Designing a nanobody against sulfurtransferase complex subunit TusB

Target, TusB from Oceanospirillales: MTTLHLILASSASGIAALPELTAPGDAILLASDGCYLFPEIPDSVPCYVLSQDAAVRGLSYPQDVRLIQDEEWLNLTLSFDNQVSWL

Starting nanobody binder (both chains are numbered sequentially): QVQLVESGGGLVQAGGSLRLSCAASGSIFGIFNMGWYRQAPGKQRELVAAIFDDGRITYADSVKGRFTISRDNAKNTVYLQMNSLKPGDTAVYYCNLWQREGGYLYNYWGQGTQVTVSS

Computed backbone of the complex, before any changes:
């Protein structure tokens, strides 16, 4: 069972359990204030960022991080068995 | 918080029609994005249709020409008209809503409604 982890939390404490709950085949999607939490994200799985949320915050990321639009998020969801939000 | 309530599912013979509704209530501000997903037993979830806040609409190839998504903004309700139903359309249909307010993304899922198409 694979999970897309939607990171919406405003602080690292909101994702403290993320490394323990991330499994092979999972992915991370940063949105809202979760865009600030990139340094806290496990590097064992792919990382995506909603481009609109990053843009309004003035954030940029290393080239191996994929910035995606909302439409791409809909398609990305299809690649996983479920989606879980981290607040 | 936002609550999504799907309705209109049921049992129908192949070739028949159903109309699904997804009513959103709670902290909804302005125009929002909504989509329908479906999941059959033992299969991955798939996008069926989406309608965006700017009016753009997208459909899965497997339903184009048979399904129509529409929205009533006054009622915060989205509809999925499903015509020419096939047994392969049998699934639980889920409603998804997302919107942005003040730079924040809000994303909600419904509990799903069963659609069963008999041959």
């Amino acid at each position: 069972m694979t999970t897309l982890h939607l990171i919406l939390a405003s602080s690292a404490s909101g994702i403290a359990a993320l490394p323990e709950l991330t499994a092979p085949g999972d992915a991370i999607l940063l949105a809202s204030d979760g865009c600030y939490l990139f340094p806290e994200i496990p590097d064992s799985v792919p990382c995506y960022v909603l481009s609109q949320d990053a843009a309004v915050r003035g954030l940029s990321y290393p080239q191996d991080v994929r910035l995606i639009q909302d439409e791409e998020w809909l398609n990305l969801t299809l690649s996983f068995d479920n989606q879980v939000s981290w607040l | 918080q936002v609550q999504l309530v799907e309705s209109g599912g049921g049992l129908v013979q192949a070739g028949g029609s159903l109309r699904l509704s997804c009513a959103a209530s709670g902290s909804i501000f302005g125009i929002f994005n909504m989509g329908w997903y479906r999941q059959a037993p033992g299969k991955q979830r798939e996008l069926v249709a989406a309608i965006f806040d700017d009016g753009r609409i997208t459909y899965a190839d497997s339903v184009k020409g048979r399904f129509t998504i529409s929205r009533d903004n006054a009622k915060n309700t989205v509809y999925l008209q499903m015509n020419s139903l096939k047994p392969g359309d049998t699934a639980v249909y889920y409603c998804n809503l997302w919107q942005r307010e003040g730079g924040y993304l809000y994303n909600y899922w419904g509990q799903g409604t069963q659609v069963t198409v008999s041959s």

The structures and binding effects described here are computed predictions, not experimental findings.

1. What is the binding outcome of p.Phe52Lys, p.Arg100Phe and p.Leu105Ile in the binder? Prediction: A large reduction, with no reliable pose. In the starting design, Phe52 rests against target Glu71 and Leu74, Arg100 forms salt bridges with target Asp53 and Asp70, and Leu105 meets target Leu8 and Trp73. Phenylalanine cannot balance those acidic charges, which is one plausible cause. The start remains the working design.

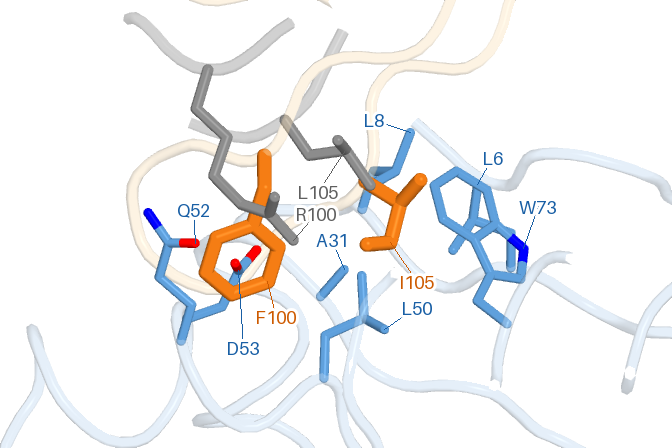
Binder p.Leu105Ile and p.Arg100Phe overlaid on the earlier pose, with old side chains gray, new ones orange, and target residues including Leu8, Asp53 and Trp73 blue. Throughout, dashed lines are the polar contacts of just the one model drawn; a bond that most other predictions lack is treated as absent in the text.

2. Does the binder bind the target better with p.Gly103His, p.Leu105Phe and p.Tyr106Pro? Prediction: No, far worse. The working design's CDR3 loop makes backbone hydrogen bonds from Gly103 to target Arg57 and from Leu105 to target Ser32, while its Tyr106 has no steady contact. The variant cannot be placed with confidence. Removing a flexible glycine and adding a rigid proline may distort the loop.

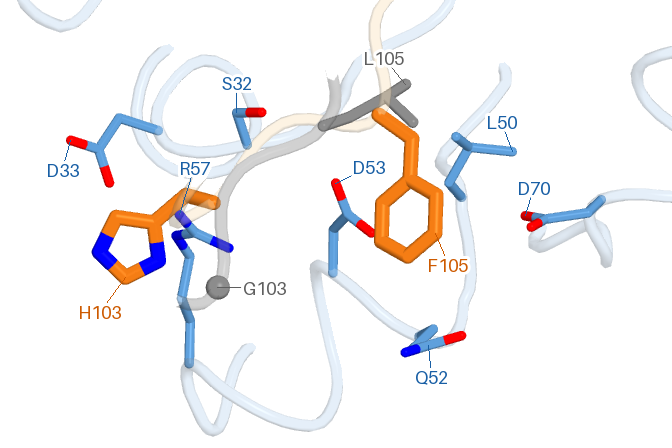
Binder p.Leu105Phe and p.Gly103His overlaid on the earlier pose, near target Ser32 and Arg57.

3. Do p.Gly103Asn, p.Tyr104Phe and p.Leu105Met help or hurt? Prediction: They hurt greatly, leaving the binding geometry uncertain. Binder Tyr104 lies against target Asp33 and hydrogen-bonds to it. Phenylalanine lacks tyrosine's hydroxyl, but the neighboring backbone anchors change too, so the loss cannot be assigned to that group.

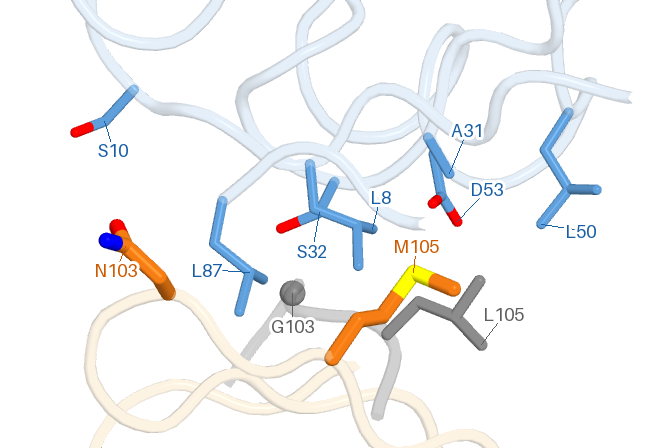
Binder p.Leu105Met and p.Gly103Asn near target Leu8, Ser32 and Leu50.

4. What is the binding outcome of p.Phe52Ile, p.Arg56Phe and p.Asn107Glu? Prediction: A large improvement. In CDR2, Ile52 keeps the contacts with target Glu71 and Leu74, while Phe56 trades a salt bridge to Glu71 for packing against the same pair. Binder Glu107 hydrogen-bonds to target Ser85, replacing contacts with target Trp73 and Gln83. More nonpolar cover over the target helix may help, though no replacement is tested alone. This variant becomes the working design.

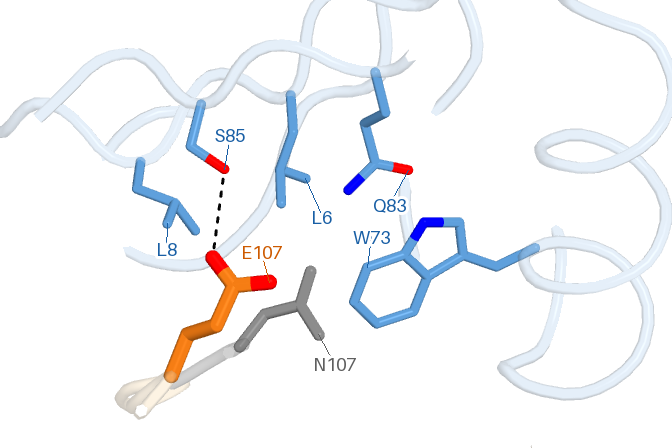
Binder p.Asn107Glu near target Trp73, Gln83 and Ser85.

5. Is binding better with p.Phe32Leu, p.Thr58Lys and p.Glu101Ile? Prediction: Yes, better. Like threonine, binder Lys58 touches target Leu74 and Leu78 and hydrogen-bonds to target Asn75. Binder positions 32 and 101 have no steady contact before or after, so direct contacts do not explain the gain. A more positive net charge may suit this acidic surface. All three replacements carry forward.

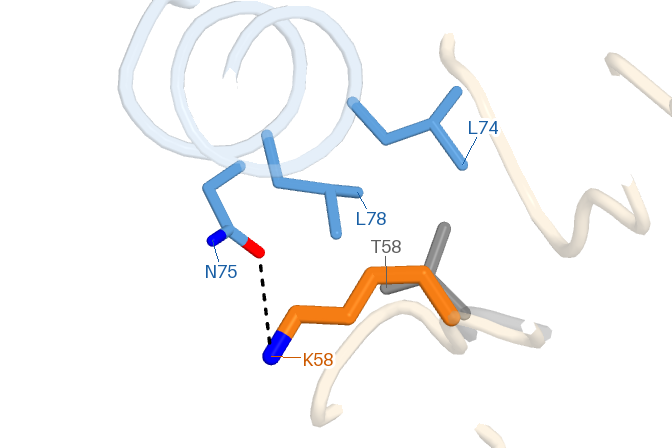
Binder p.Thr58Lys beside target Leu74, Asn75 and Leu78.

6. Do p.Ile52Phe, p.Asp53Ser and p.Tyr104Arg help or hurt? Prediction: They hurt greatly. Binder Ile52 fits against target Asp70, Glu71 and Leu74, and the binder's own Asp53 sits near those acids. Serine could relieve that repulsion, and arginine could pair with target Asp33, yet no dependable pose emerges. The contacts leave the loss unexplained.

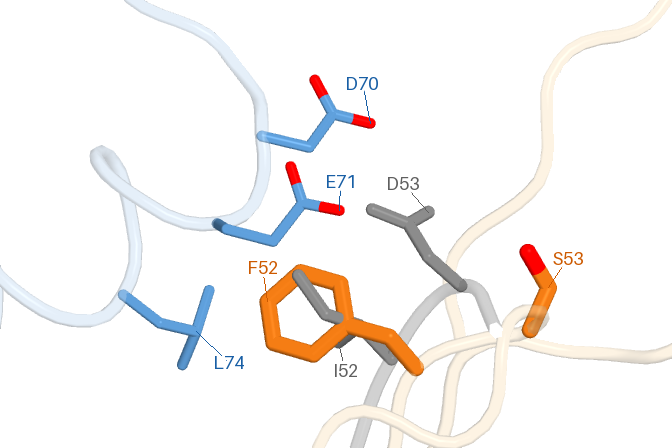
Binder p.Ile52Phe and p.Asp53Ser near target Asp70, Glu71 and Leu74.

7. What is the binding outcome of p.Trp98Lys and p.Arg100His? Prediction: A large reduction, with no settled pose. Binder Trp98 lies against target Asp70 and Trp73, while Arg100 hydrogen-bonds to target Gln52 and pairs with target Asp53 and Asp70. Lysine lacks the broad ring, and histidine is shorter than arginine and mostly neutral, so packing and charge pairing probably both suffer.

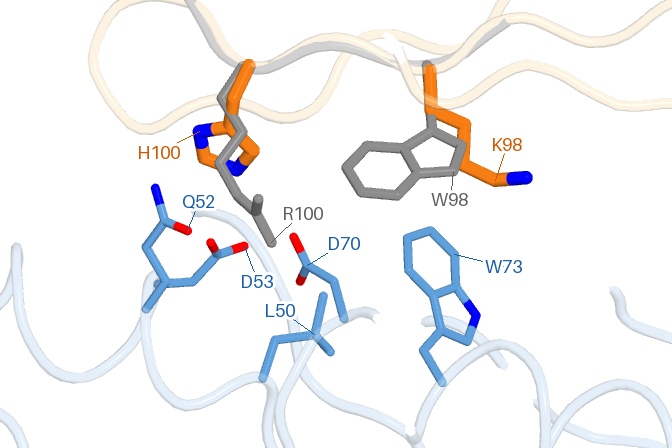
Binder p.Arg100His and p.Trp98Lys overlaid on the earlier pose, near target Asp53, Asp70 and Trp73.

8. Does the binder bind better with p.Ile52Trp, p.Phe56His and p.Lys58Leu? Prediction: No, worse. Binder Trp52 extends its reach to target Trp73, but His56 only grazes target Glu71 and leaves target Leu74. Binder Leu58 stays against the helix without the hydrogen bond to target Asn75. These losses may outweigh anything the larger ring offers.

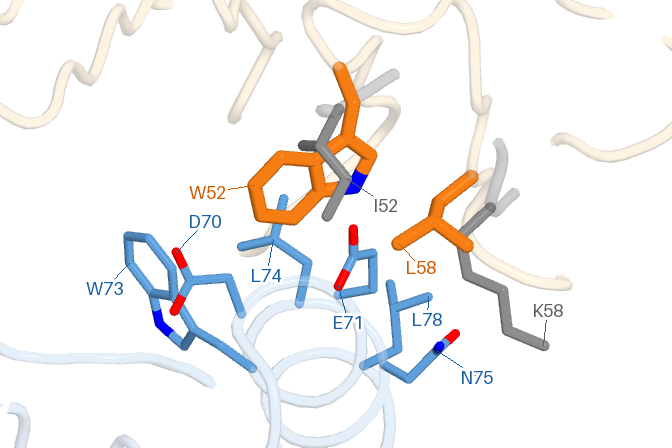
Binder p.Ile52Trp and p.Lys58Leu beside target Trp73, Leu74 and Asn75.

9. Do p.Leu105Tyr and p.Glu107Asp help or hurt? Prediction: They hurt greatly, and the variant has no trustworthy pose. Tyrosine may be too bulky where leucine meets target Leu8 and Trp73. Aspartate keeps glutamate's charge but is one carbon shorter, which could put the hydrogen bond to target Ser85 out of reach.

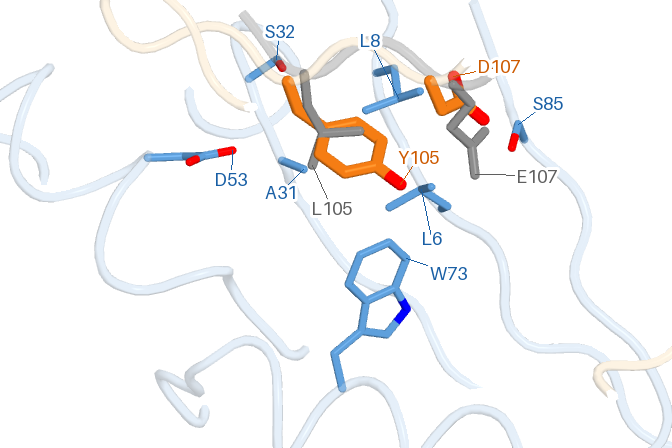
Binder p.Leu105Tyr and p.Glu107Asp near target Leu8, Trp73 and Ser85.

10. What is the binding outcome of p.Phe56Lys, p.Lys58Val and p.Glu107Trp? Prediction: A reduction. Binder Lys56 touches target Glu71 without forming a salt bridge and loses target Leu74. Binder Val58 keeps the nonpolar contacts but not the bond to target Asn75, and Trp107 exchanges the bond to target Ser85 for contact with target Trp73. The new packing apparently does not compensate.

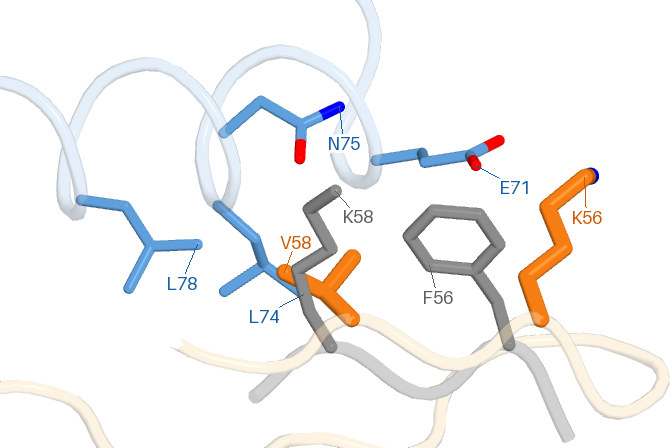
Binder p.Lys58Val and p.Phe56Lys beside target Glu71, Leu74 and Asn75.

11. Is binding better with p.Phe56Asn, p.Arg100His and p.Leu105Trp? Prediction: No, far worse, and the pose shifts. Binder Asn56 lets go of target Glu71 and Leu74, and His100 offers target Asp53 and Asp70 hydrogen bonds in place of salt bridges. Binder Trp105 adds contacts with target Leu6 and Leu50, but its bulk may contribute to the displacement.

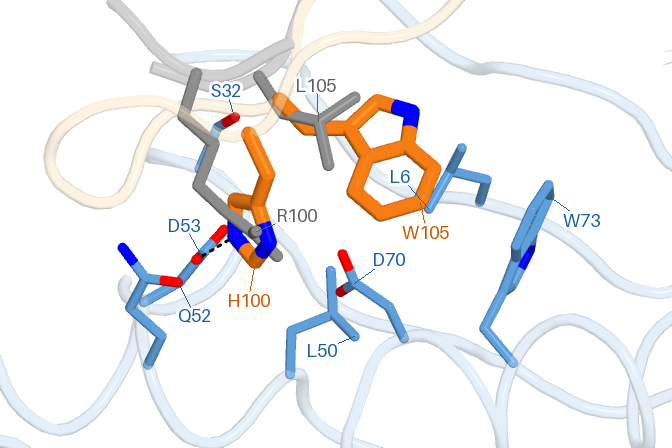
Binder p.Leu105Trp and p.Arg100His near target Leu6, Leu50, Asp53 and Asp70.

12. Do p.Ile52Phe, p.Phe56Arg and p.Glu107Asn help or hurt? Prediction: They hurt greatly. Restoring these starting residues gives a different pose. Binder Phe52 and Arg56 keep target Leu74 but leave target Glu71 for sites farther along the helix, and Asn107 loses the bond to target Ser85. The reversal supports variant 4's replacements as a group, without separating them.

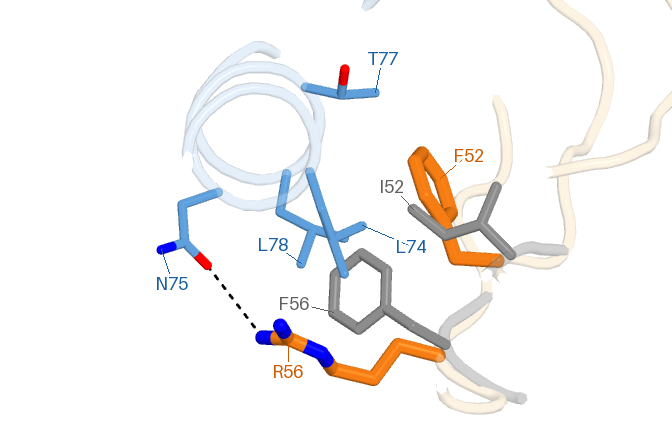
Binder p.Ile52Phe and p.Phe56Arg near target Leu74, Asn75, Thr77 and Leu78, with the old binder overlaid on the new pose.

13. What is the binding outcome of p.Phe56Leu, p.Tyr59Trp and p.Tyr104Gln? Prediction: A reduction. Binder Leu56 keeps target Glu71 but misses target Leu74, and position 59 still only brushes target Leu78. Binder Gln104 hydrogen-bonds to target Ser32 as well as Asp33, and Lys58 gains a salt bridge to target Glu71 while leaving Leu78. Lost nonpolar packing may matter more than these polar gains.

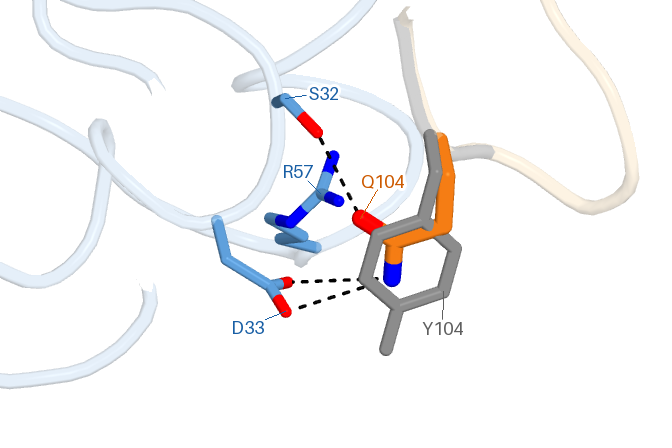
Binder p.Tyr104Gln beside target Ser32, Asp33 and Arg57.

14. Does the binder bind better with p.Arg100Gly, p.Tyr104His and p.Leu105Met? Prediction: No, far worse, with no clear placement on the target. Glycine removes the whole side chain that engages target Gln52, Asp53 and Asp70. That is a likely cost, although the binder residues facing target Asp33 and Trp73 change as well.

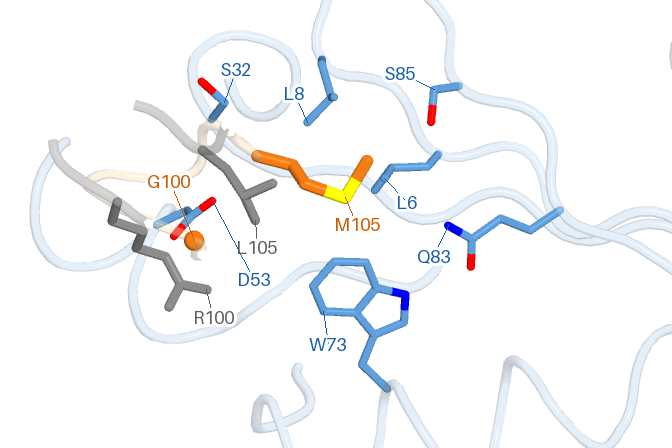
Binder p.Leu105Met and p.Arg100Gly overlaid on the earlier pose, near target Leu8, Asp53 and Trp73.

15. Do p.Tyr59Ser, p.Arg100Tyr and p.Leu105Tyr help or hurt? Prediction: They hurt greatly, and no convincing complex emerges. Binder Tyr59 has only a glancing contact with target Leu78 to lose, so the CDR3 replacements are likelier causes. One removes the charge facing the target's aspartates, and the other may crowd target Leu8 and Trp73.

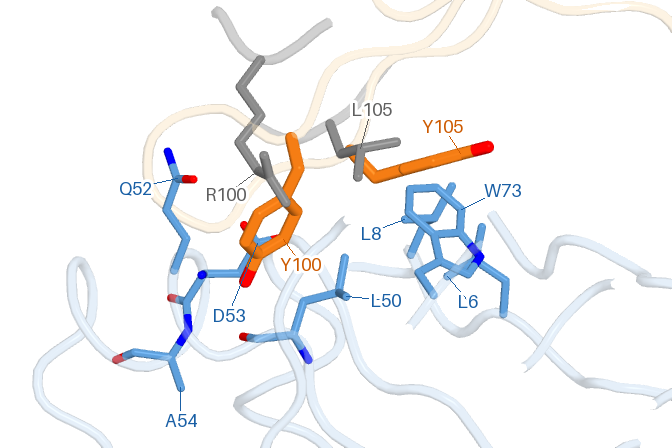
Binder p.Leu105Tyr and p.Arg100Tyr overlaid on the earlier pose, near target Leu8, Asp53 and Trp73.

16. What is the binding outcome of p.Tyr104Ser and p.Leu105Met? Prediction: A reduction. Binder Met105 preserves leucine's contacts with target Leu8, Trp73 and Ser32. Binder Ser104 loses the hydrogen bond and packing at target Asp33 and merely skims the surface. Serine is probably too short here, though methionine may also carry a cost.

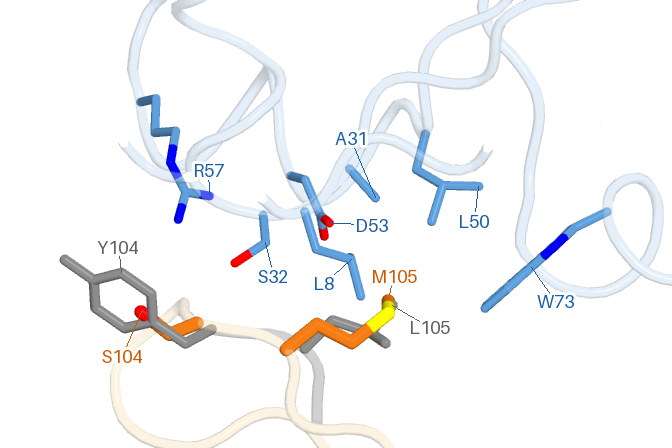
Binder p.Leu105Met and p.Tyr104Ser near target Leu8, Ser32, Arg57 and Trp73.

17. Is binding better with p.Phe56Asp and p.Leu105Phe? Prediction: No, far worse. Binder Asp56 loses contact with target Glu71 and Leu74, plausibly because a short acidic side chain suits neither another acid nor a nonpolar neighbor. Binder Phe105 keeps leucine's contacts and adds target Leu50, which does not rescue the variant.

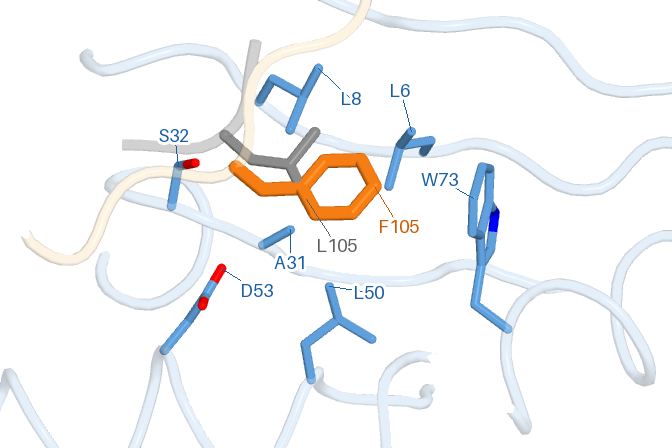
Binder p.Leu105Phe near target Leu8, Leu50 and Trp73.

18. Do p.Asn33Leu and p.Tyr104Met help or hurt? Prediction: They help. In CDR1, Leu33 reaches target Leu74, where asparagine has no steady contact, and neighboring binder Leu32 now meets target Asp70 and Trp73. Binder Met104 gives up tyrosine's hydrogen bond but lies against target Ser32 and Asp33. Broader packing is a plausible reason, though the credit cannot be divided. Both replacements enter the working design.

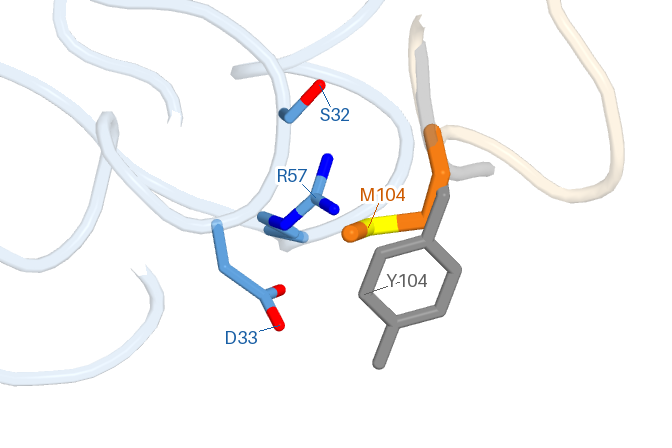
Binder p.Tyr104Met beside target Ser32, Asp33 and Arg57.

19. What is the binding outcome of p.Arg100His and p.Leu105Met? Prediction: A reduction. Binder His100 hydrogen-bonds to target Gln52, Asp53 and Asp70, but arginine's salt bridges disappear. Binder Met105 adds target Leu50, while binder Leu32 loses target Asp70 and Trp73 and Met104 loses target Asp33. Hydrogen bonds seem an incomplete substitute for charge pairing here.

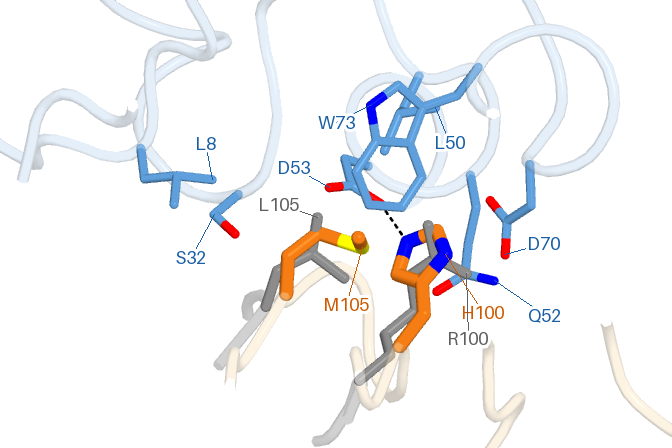
Binder p.Leu105Met and p.Arg100His near target Leu50, Gln52, Asp53 and Asp70.

The best design overall is variant 18, predicted to bind far better than the start: QVQLVESGGGLVQAGGSLRLSCAASGSIFGILLMGWYRQAPGKQRELVAAIIDDGFIKYADSVKGRFTISRDNAKNTVYLQMNSLKPGDTAVYYCNLWQRIGGMLYEYWGQGTQVTVSS

It carries p.Phe32Leu, p.Asn33Leu, p.Phe52Ile, p.Arg56Phe, p.Thr58Lys, p.Glu101Ile, p.Tyr104Met and p.Asn107Glu.

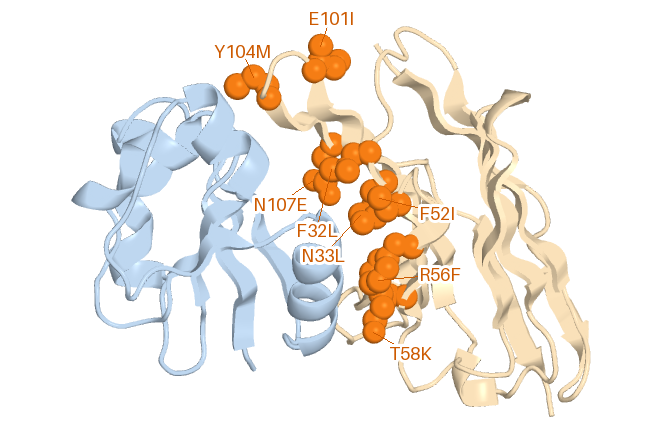
The whole final complex, with the target pale blue, the binder pale orange and side chains that differ from the start shown as orange spheres.

The predictions favor nonpolar cover over the target helix around Trp73 and Leu74. Binder Leu33, Ile52 and Phe56 gather around Leu74, while Leu32 and Trp98 meet Trp73. Binder Lys58 combines packing with a hydrogen bond to target Asn75, and framework Leu47 covers target Thr77 and Leu78.

In CDR3, they favor a long, positive Arg100 facing target Asp53 and Asp70, Leu105 against target Leu8 and Trp73, and the backbone hydrogen bonds of binder Gly103 and Leu105. Position 104 appears to need enough length to pack against target Asp33, but not necessarily a hydrogen bond. Binder Glu107 belongs to a favored set of replacements, although its bond to target Ser85 is not among the final contacts.

The predictions argue against removing the charge at binder position 100, exchanging Phe56 for smaller or polar residues, and replacing Leu105, especially with a large ring. Because every variant combines replacements, these preferences are inferences from recurring patterns.